# Fitting a minibinder to an oyster C-type lectin domain-containing protein

The chemical problem at this site is to cover exposed aromatic and aliphatic side chains while accommodating the charged and polar groups beside them. The target is a C-type lectin domain-containing protein from oysters (Ostreidae), and the binder is a helical protein of 87 residues.

Target sequence: MLIVLCLCLIFSVYSNAERPTSCRNGWIHGGDSCYLIRSMTQDWAGAKVVCDFLGAKLLAIETSKENEFIKNELSTLGANHSGSDKDSHLKYWTSGTDFQTPGTWLWGKDGTLGFSNWAGGQPVTHHCLAIDPLNQNFWVADDCEKSAKFICEIHLASFQESTFG

Starting binder: LDEELVKKVKSMTIDQAVAAAAEAGVSVLAYIVKKFGGPSEEKAEEIAKNKEKIIAFLKSKLEKGDKELEKFLRELILLKLEIIKSN

Predicted starting complex, target first:
């Protein structure tokens, strides 16, 4: 009874109506964002709903600075787990897709790709953007139905000047 | 992972797990219905929007011993609890 009441409150009350000011335990701080990188695997749609469930979104890599941060974190994980993680070869889903207009890639519904880091010859054929650790953590288009790891992102509370309006 | 949180999630009854999962957002619930039930996306959304239907769906699948759904729900609940504990 008490556990059920706590879980109901958790799902109802803590749907993340406000951006956090610091990263939660288990999340990695980088710039203006917190990132969750877990070994859990899902197809792309499942990855998206897991991030949504956590009050986050699938990763959007909007700048070269963010890209280098993510590549370095993934390289570190690969170096530390290559012998003990049977899934170390799996790609990581991001929010990047070309669902609305094939060939035109967006982060989520309307985030433009201003910066890109496609592996040579990419994107080709597929419609979900993944980071490929076997390809120097460059980006590839992959089959959205494949199981892969994924990265969730939450933007921290803005230190943008509080322009009223 | 926090060993205490893992024990709490493992001790949940089917009714407790269903009650917790039914409070997830419609997009999460629709994904669950589509993946584990197999209806069209439109039908999955219809079930996910109806509290009685989603509860019945989840309970039926867990009582039949759907281990993939059980694993998915436990992982979701555990991830959410980890976030709350860190706050």
């Amino acid at each position: 009874m008490l556990i059920v009441l706590c879980l109901c409150l958790i799902f109802s009350v803590y749907s993340n109506a406000e951006r956090p000011t610091s990263c939660r335990n288990g999340w990695i701080h980088g710039g203006d964002s917190c990132y969750l990188i877990r070994s859990m695997t899902q197809d792309w749609a499942g990855a998206k709903v897991v991030c949504d469930f956590l009050g986050a979104k699938l990763l959007a890599i909007e700048t070269s600075k963010e890209n280098e941060f993510i590549k370095n974190e993934l390289s570190t994980l690969g170096a530390n787990h290559s012998g003990s993680d049977k899934d170390s070869h799996l790609k990581y889903w991001t929010s990047g897709t070309d669902f609305q207009t094939p060939g035109t890639w967006l982060w989520g519904k309307d985030g433009t790709l201003g910066f890109s880091n496609w592996a040579g010859g990419q994107p080709v054929t597929h419609h979900c953007l993944a980071i490929d650790p076997l390809n120097q953590n460059f980006w590839v288009a992959d089959d959205c139905e494949k199981s892969a790891k994924f990265i969730c992102e939450i933007h921290l509370a803005s230190f943008q000047e509080s322009t009223f309006g | 992972l926090d060993e205490e949180l893992v024990k709490k999630v493992k001790s949940m009854t089917i009714d407790q797990a269903v009650a917790a999962a039914a409070e997830a957002g419609v997009s999460v619930l629709a994904y669950i219905v589509k993946k584990f039930g197999g209806p069209s996306e439109e039908k999955a959304e219809e079930i996910a929007k109806n509290k009685e239907k989603i509860i019945a769906f989840l309970k039926s699948k867990l009582e039949k011993g759907d281990k993939e759904l059980e694993k998915f729900l436990r992982e979701l609940i555990l991830l959410k609890l980890e976030i709350i504990k860190s706050n």

All structures and effects here are computational predictions, so real binding may differ. Each design is made from, and compared with, the best so far, called the template. Target residues are always labelled as such; the rest are the binder's.

## 1. K80W

K80W lowers predicted affinity. Lys80 lies against target Phe11 and Phe53 and hydrogen-bonds to the latter's backbone. The tryptophan variant cannot be placed reliably, but a rigid indole may fit poorly where a slim, flexible chain sat.

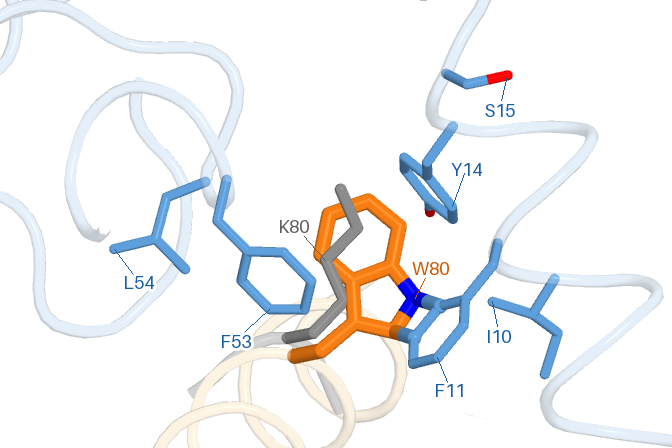
K80W near target Phe11 and Phe53, with the old side chain gray, the new one orange and target residues blue. These views use one predicted model apiece and draw its polar contacts as dashes; the description keeps to bonds found in a majority of the models.

## 2. L79D

With L79D, the modelled interaction gets much weaker. Leu79 meets target Leu54 in the template. No dependable arrangement emerges for aspartate, which probably pays heavily for bringing a charge into this nonpolar contact.

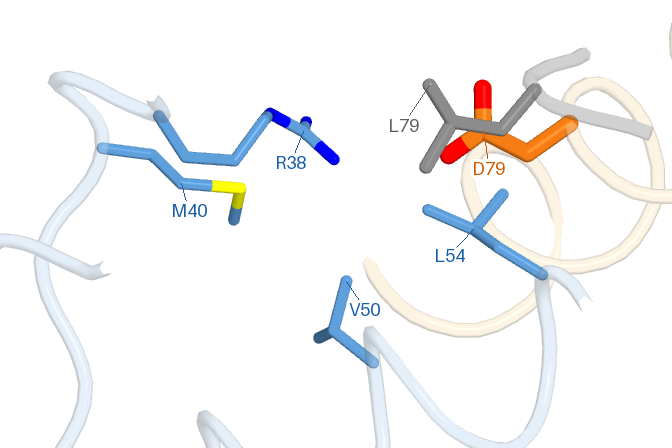
L79D beside target Arg38, Met40, Val50 and Leu54.

## 3. V26T+L76V

Predicted affinity is lower for V26T+L76V. Val26 has no consistent target partner, whereas Leu76 touches target Val50 and Phe53. The new complex is uncertain, and the effects of added polarity at 26 and shorter reach at 76 cannot be separated here.

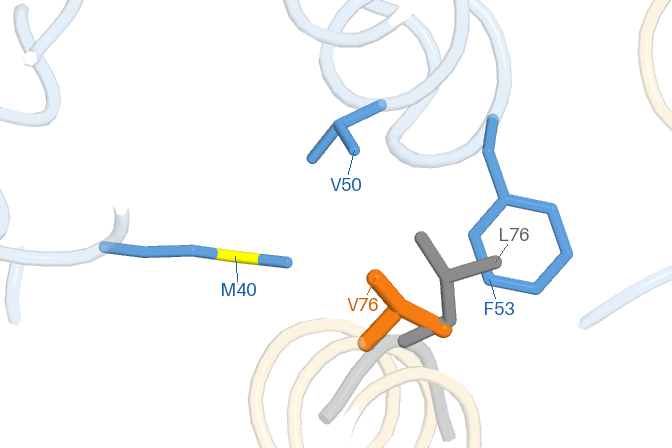
L76V with target Met40, Val50 and Phe53.

## 4. S11M

S11M weakens the modelled interaction. Ser11, in helix 1, only grazes target Ile3, and the methionine variant has no trustworthy placement. So marginal a contact does not explain the loss.

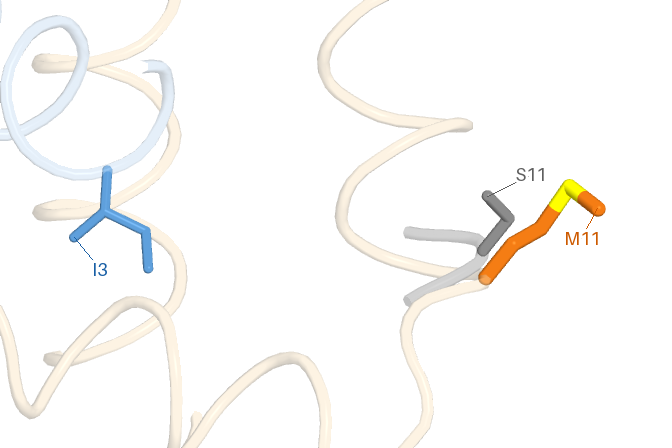
S11M next to target Ile3.

## 5. F72V+E82D

The pair F72V+E82D gives lower predicted affinity. Phe72 rests on target Met40, Gln42 and Val50, while Glu82 forms a salt bridge with target Arg38. Both replacements are shorter, so either could fall short of its partners, though the resulting geometry is unclear.

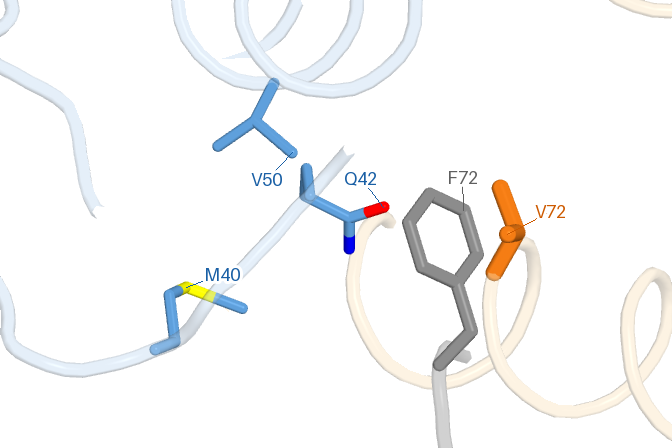
F72V among target Met40, Gln42 and Val50.

## 6. A21G

A21G leaves predicted affinity about the same. Ala21's faint touch on target Phe11 disappears, as does Ala24's contact with target Phe53. Neither methyl contact seems to contribute much, and the template stays as it is.

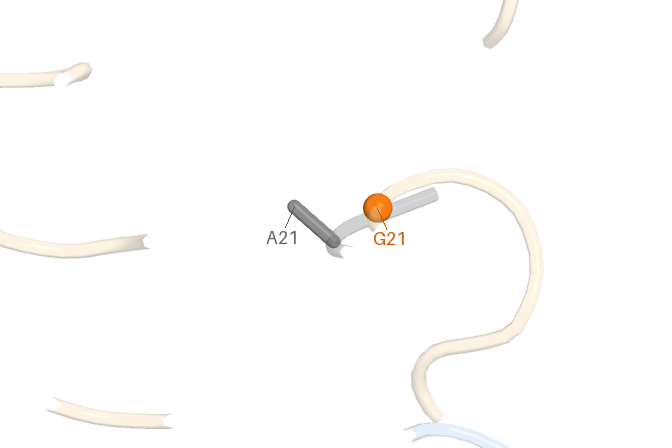
A21G in the binder, with no target residue close enough to draw.

## 7. L76G

The modelled interaction is far weaker with L76G. Glycine removes the side chain that covered target Val50 and Phe53, and no reliable complex results. It plausibly leaves a gap and also destabilizes helix 6.

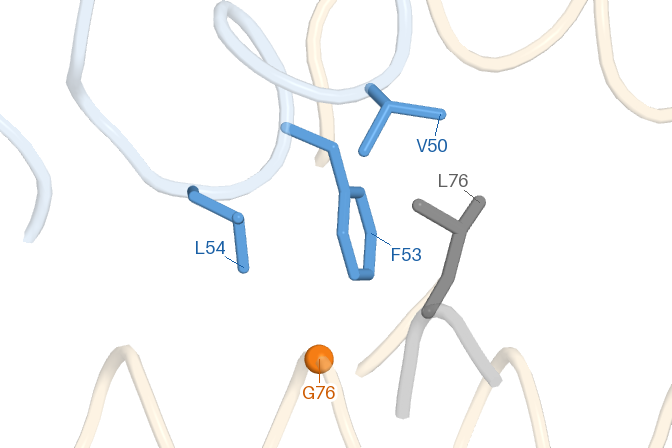
L76G facing target Val50, Phe53 and Leu54.

## 8. F72M+K80Y

F72M+K80Y sharply lowers predicted affinity. The ring against target Met40, Gln42 and Val50 becomes a flexible chain, while the lysine against target Phe11 and Phe53 becomes a ring. Either could spoil the fit, but the binder's position is too uncertain to tell.

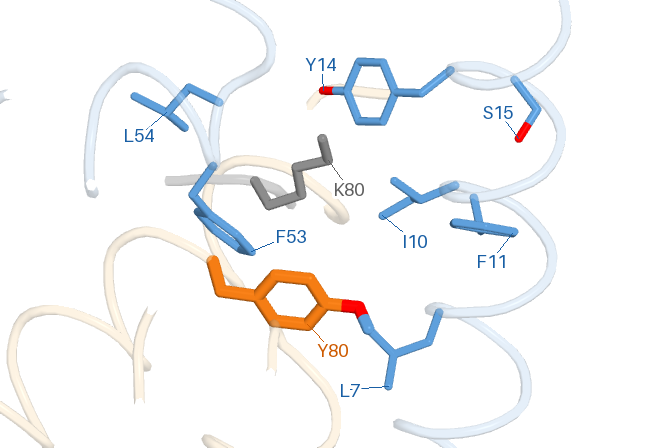
K80Y near target Phe11, Tyr14 and Phe53.

## 9. I77R

After I77R, predicted affinity is essentially unchanged. Ile77 touches target Leu7, but arginine finds no lasting partner. The binder shifts, parting Ala20 and Glu23 from target Phe11, and Phe72 from target Met40. The interface apparently absorbs this rearrangement, though the replacement is not kept.

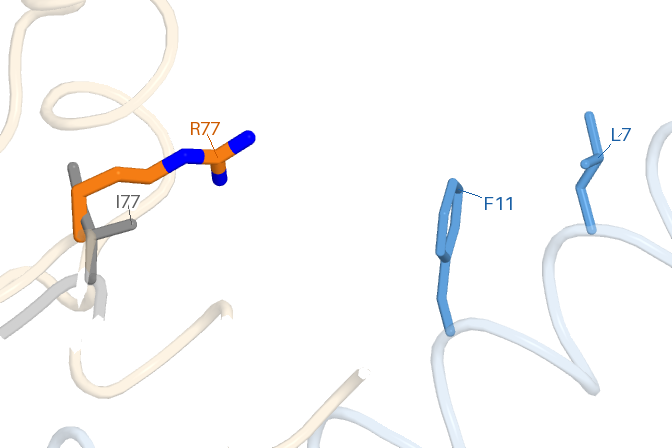
I77R alongside target Leu7 and Phe11.

## 10. Y31L+L76F

Y31L+L76F makes the modelled interaction weaker. Tyr31 hydrogen-bonds to target Gln42 and Asp43 and covers target Ala45, Gly46 and Val49. Leucine cannot supply those bonds, and Phe76 might crowd target Val50 and Phe53. With two replacements and a doubtful placement, neither explanation is established.

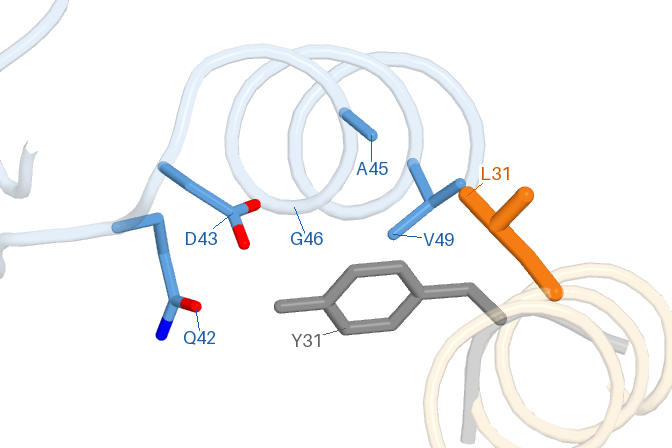
Y31L laid onto the template's pose, near target Gln42, Asp43 and Val49.

## 11. L29D

Predicted affinity is much lower with L29D. Leu29 makes no regular target contact, and the variant lacks a convincing bound arrangement. Perhaps the charge disturbs the binder's own packing around helix 3, which presents Val28 and Tyr31 to the target.

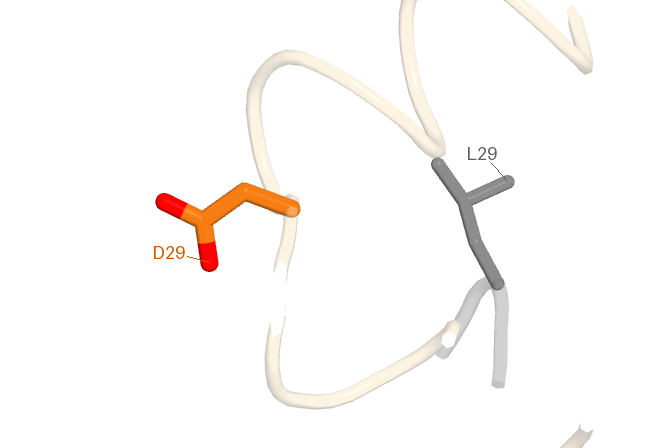
L29D laid onto the template's pose, with no target residue within drawing range.

## 12. A24F

A24F makes the modelled interaction much stronger. Ala24, in helix 2, reaches only target Phe53, while phenylalanine engages both target Phe11 and Phe53. Ala20 loses its contact with target Phe11, but the extra nonpolar surface buried by the ring likely outweighs that. This design becomes the template.

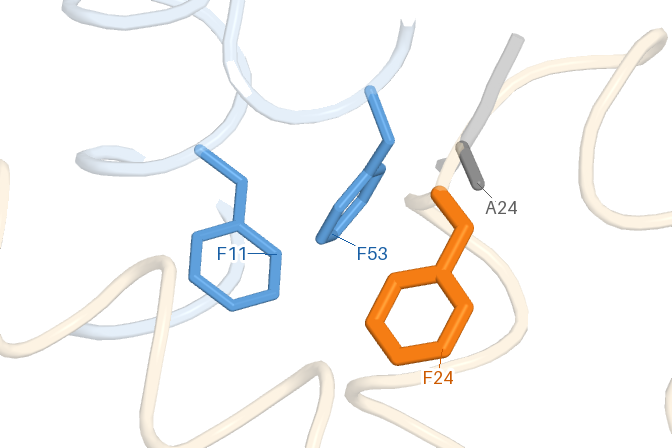
A24F with target Phe11 and Phe53.

## 13. L81V

With L81V, predicted affinity falls steeply. Leu81 sits against target Leu7, which valine scarcely reaches. That is a small contact change for so large a loss, so valine's poorer helix-forming tendency may contribute too.

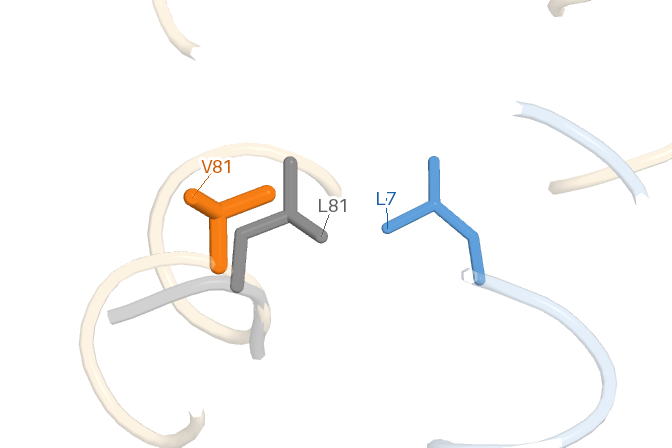
L81V opposite target Leu7.

## 14. S27P

Predicted affinity is higher with S27P. Ser27 has no stable target contact, whereas proline brushes target Val49. Elsewhere, Ser86 gains a hydrogen bond to the backbone of target Asn25. Proline may help by stiffening the start of helix 3, and it joins Phe24 in the template.

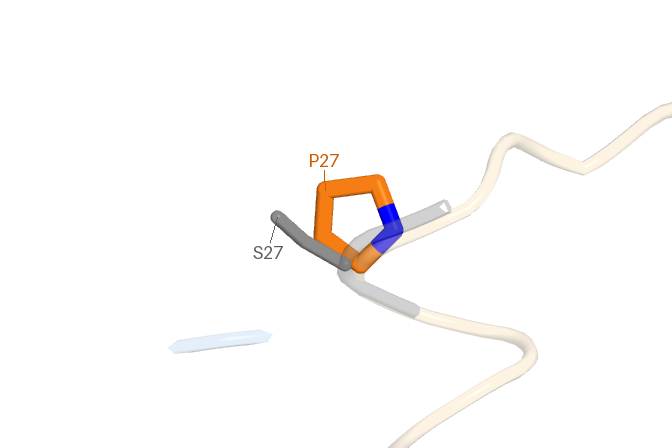
S27P in the binder, with no target residue near enough to show.

## 15. L1I+F24V

The modelled interaction gets far weaker with L1I+F24V. Position 1 loses a glancing contact with target Arg38, and Val24 keeps target Phe53 but misses target Phe11. Glu23 also leaves target Cys8, Leu76 leaves target Val50, and Lys80 loses its hydrogen bond. Removing the ring is the likelier cause given design 12, although this pair does not isolate it.

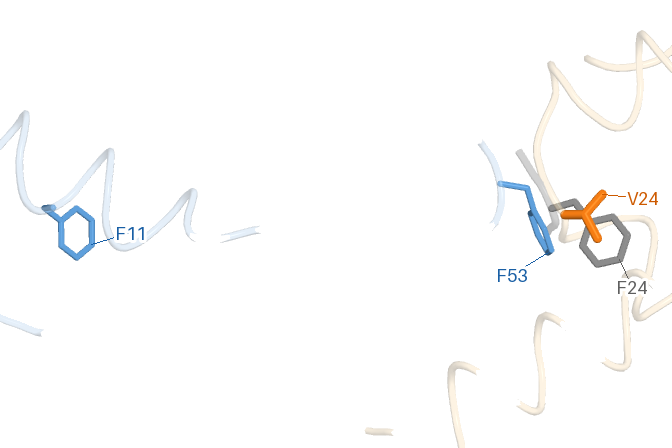
F24V beside target Phe11 and Phe53.

## 16. K80M

K80M results in lower predicted affinity. Methionine touches target Leu7, Ile10 and Phe53, giving up target Phe11 and the backbone hydrogen bond. Ile83 gains target Tyr14 and Ile84 gains target Cys6, while Glu23 loses target Phe11 and Leu81 loses target Leu7. The new hydrophobic contacts apparently do not compensate for the arrangement that lysine supports.

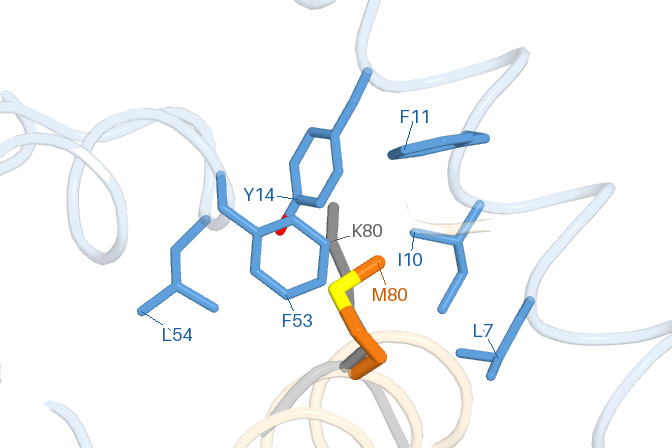
K80M among target Leu7, Ile10, Phe11 and Phe53.

## 17. P39K+L76V

P39K+L76V strengthens the modelled interaction. Loop position 39 has no persistent target contact before or after, and Val76 retains target Phe53 but not target Val50. Lys80 and Ser86 lose their hydrogen bonds to the target backbone, and Ser86 leaves target Arg24.

These losses do not explain the gain, and neither replacement can be credited alone. Both enter the template. Since L76V also appears in design 3, its accompanying replacement or the surrounding sequence seems to matter.

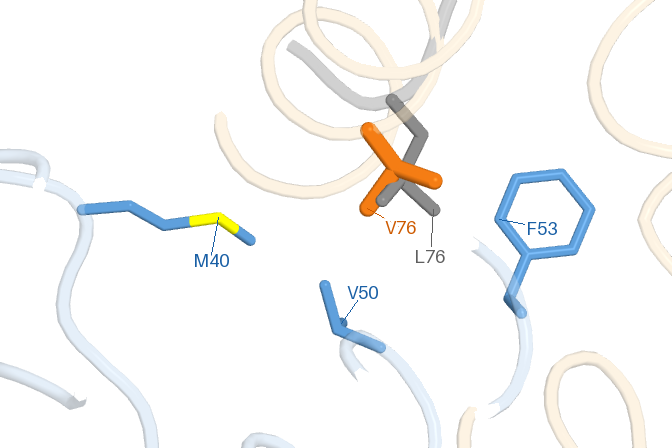
L76V near target Met40, Val50 and Phe53.

## 18. M12G

M12G gives much lower predicted affinity. Neither Met12 in this template nor the glycine holds a target contact, yet the binder shifts. Lys80 regains its hydrogen bond, and Tyr31 stops packing against target Gln42. Methionine may support the binder's fold from its loop, which glycine would loosen.

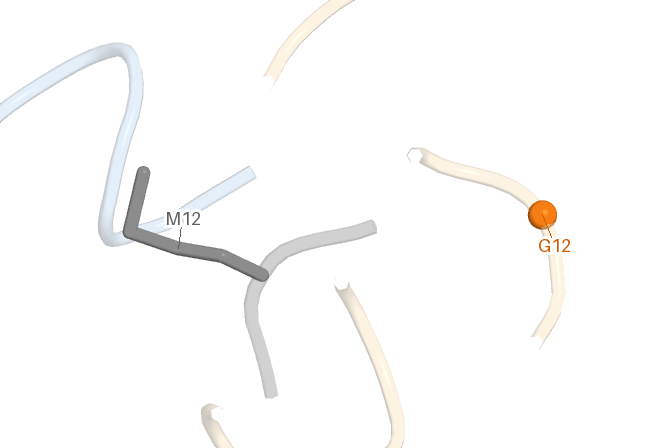
M12G with the old binder laid onto the new pose and no target residue close enough to draw.

## The resulting binder and what the target wants

Design 17 is the best overall, carrying A24F+S27P+P39K+L76V. Its interface is confidently modelled, and its predicted affinity is far higher than the starting binder's.

Final sequence: LDEELVKKVKSMTIDQAVAAAAEFGVPVLAYIVKKFGGKSEEKAEEIAKNKEKIIAFLKSKLEKGDKELEKFLREVILLKLEIIKSN

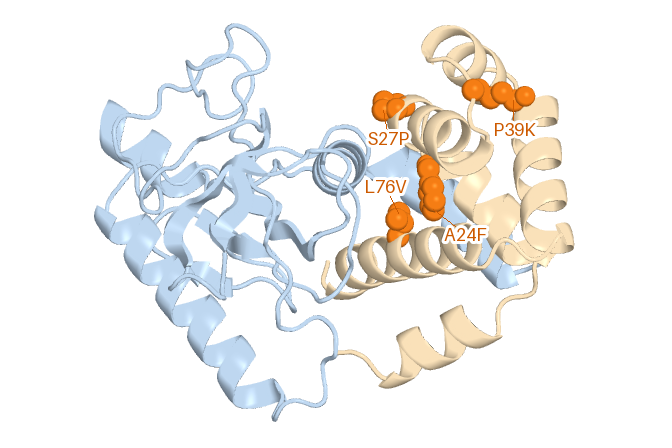
The whole final complex, with the target pale blue, the binder pale orange and side chains that differ from the start as orange spheres.

The predictions favor a nonpolar center built around target Phe11 and Phe53, with phenylalanine at binder position 24 giving the clearest gain. Val28 and an aliphatic residue at 76 also cover target Phe53, Leu79 and Ile83 meet target Leu54, and Ile84 meets target Ile10 and Phe11. At 80, lysine is preferred over methionine or tryptophan, although its hydrogen bond appears dispensable.

Around that center, the favored design keeps Tyr31 bonded to target Gln42 and Asp43, Phe72 against target Met40, and salt bridges from Lys35 to target Asp43 and from Glu82 to target Arg38. The evidence here is less direct, since none of these positions is changed alone.

The predictions argue against aspartate at 29 or 79, glycine at 12 or 76, and valine at 81. Met12, Leu29 and Leu81 lie outside the final set of contacts, so a residue that is off the modelled interface is not necessarily free to change.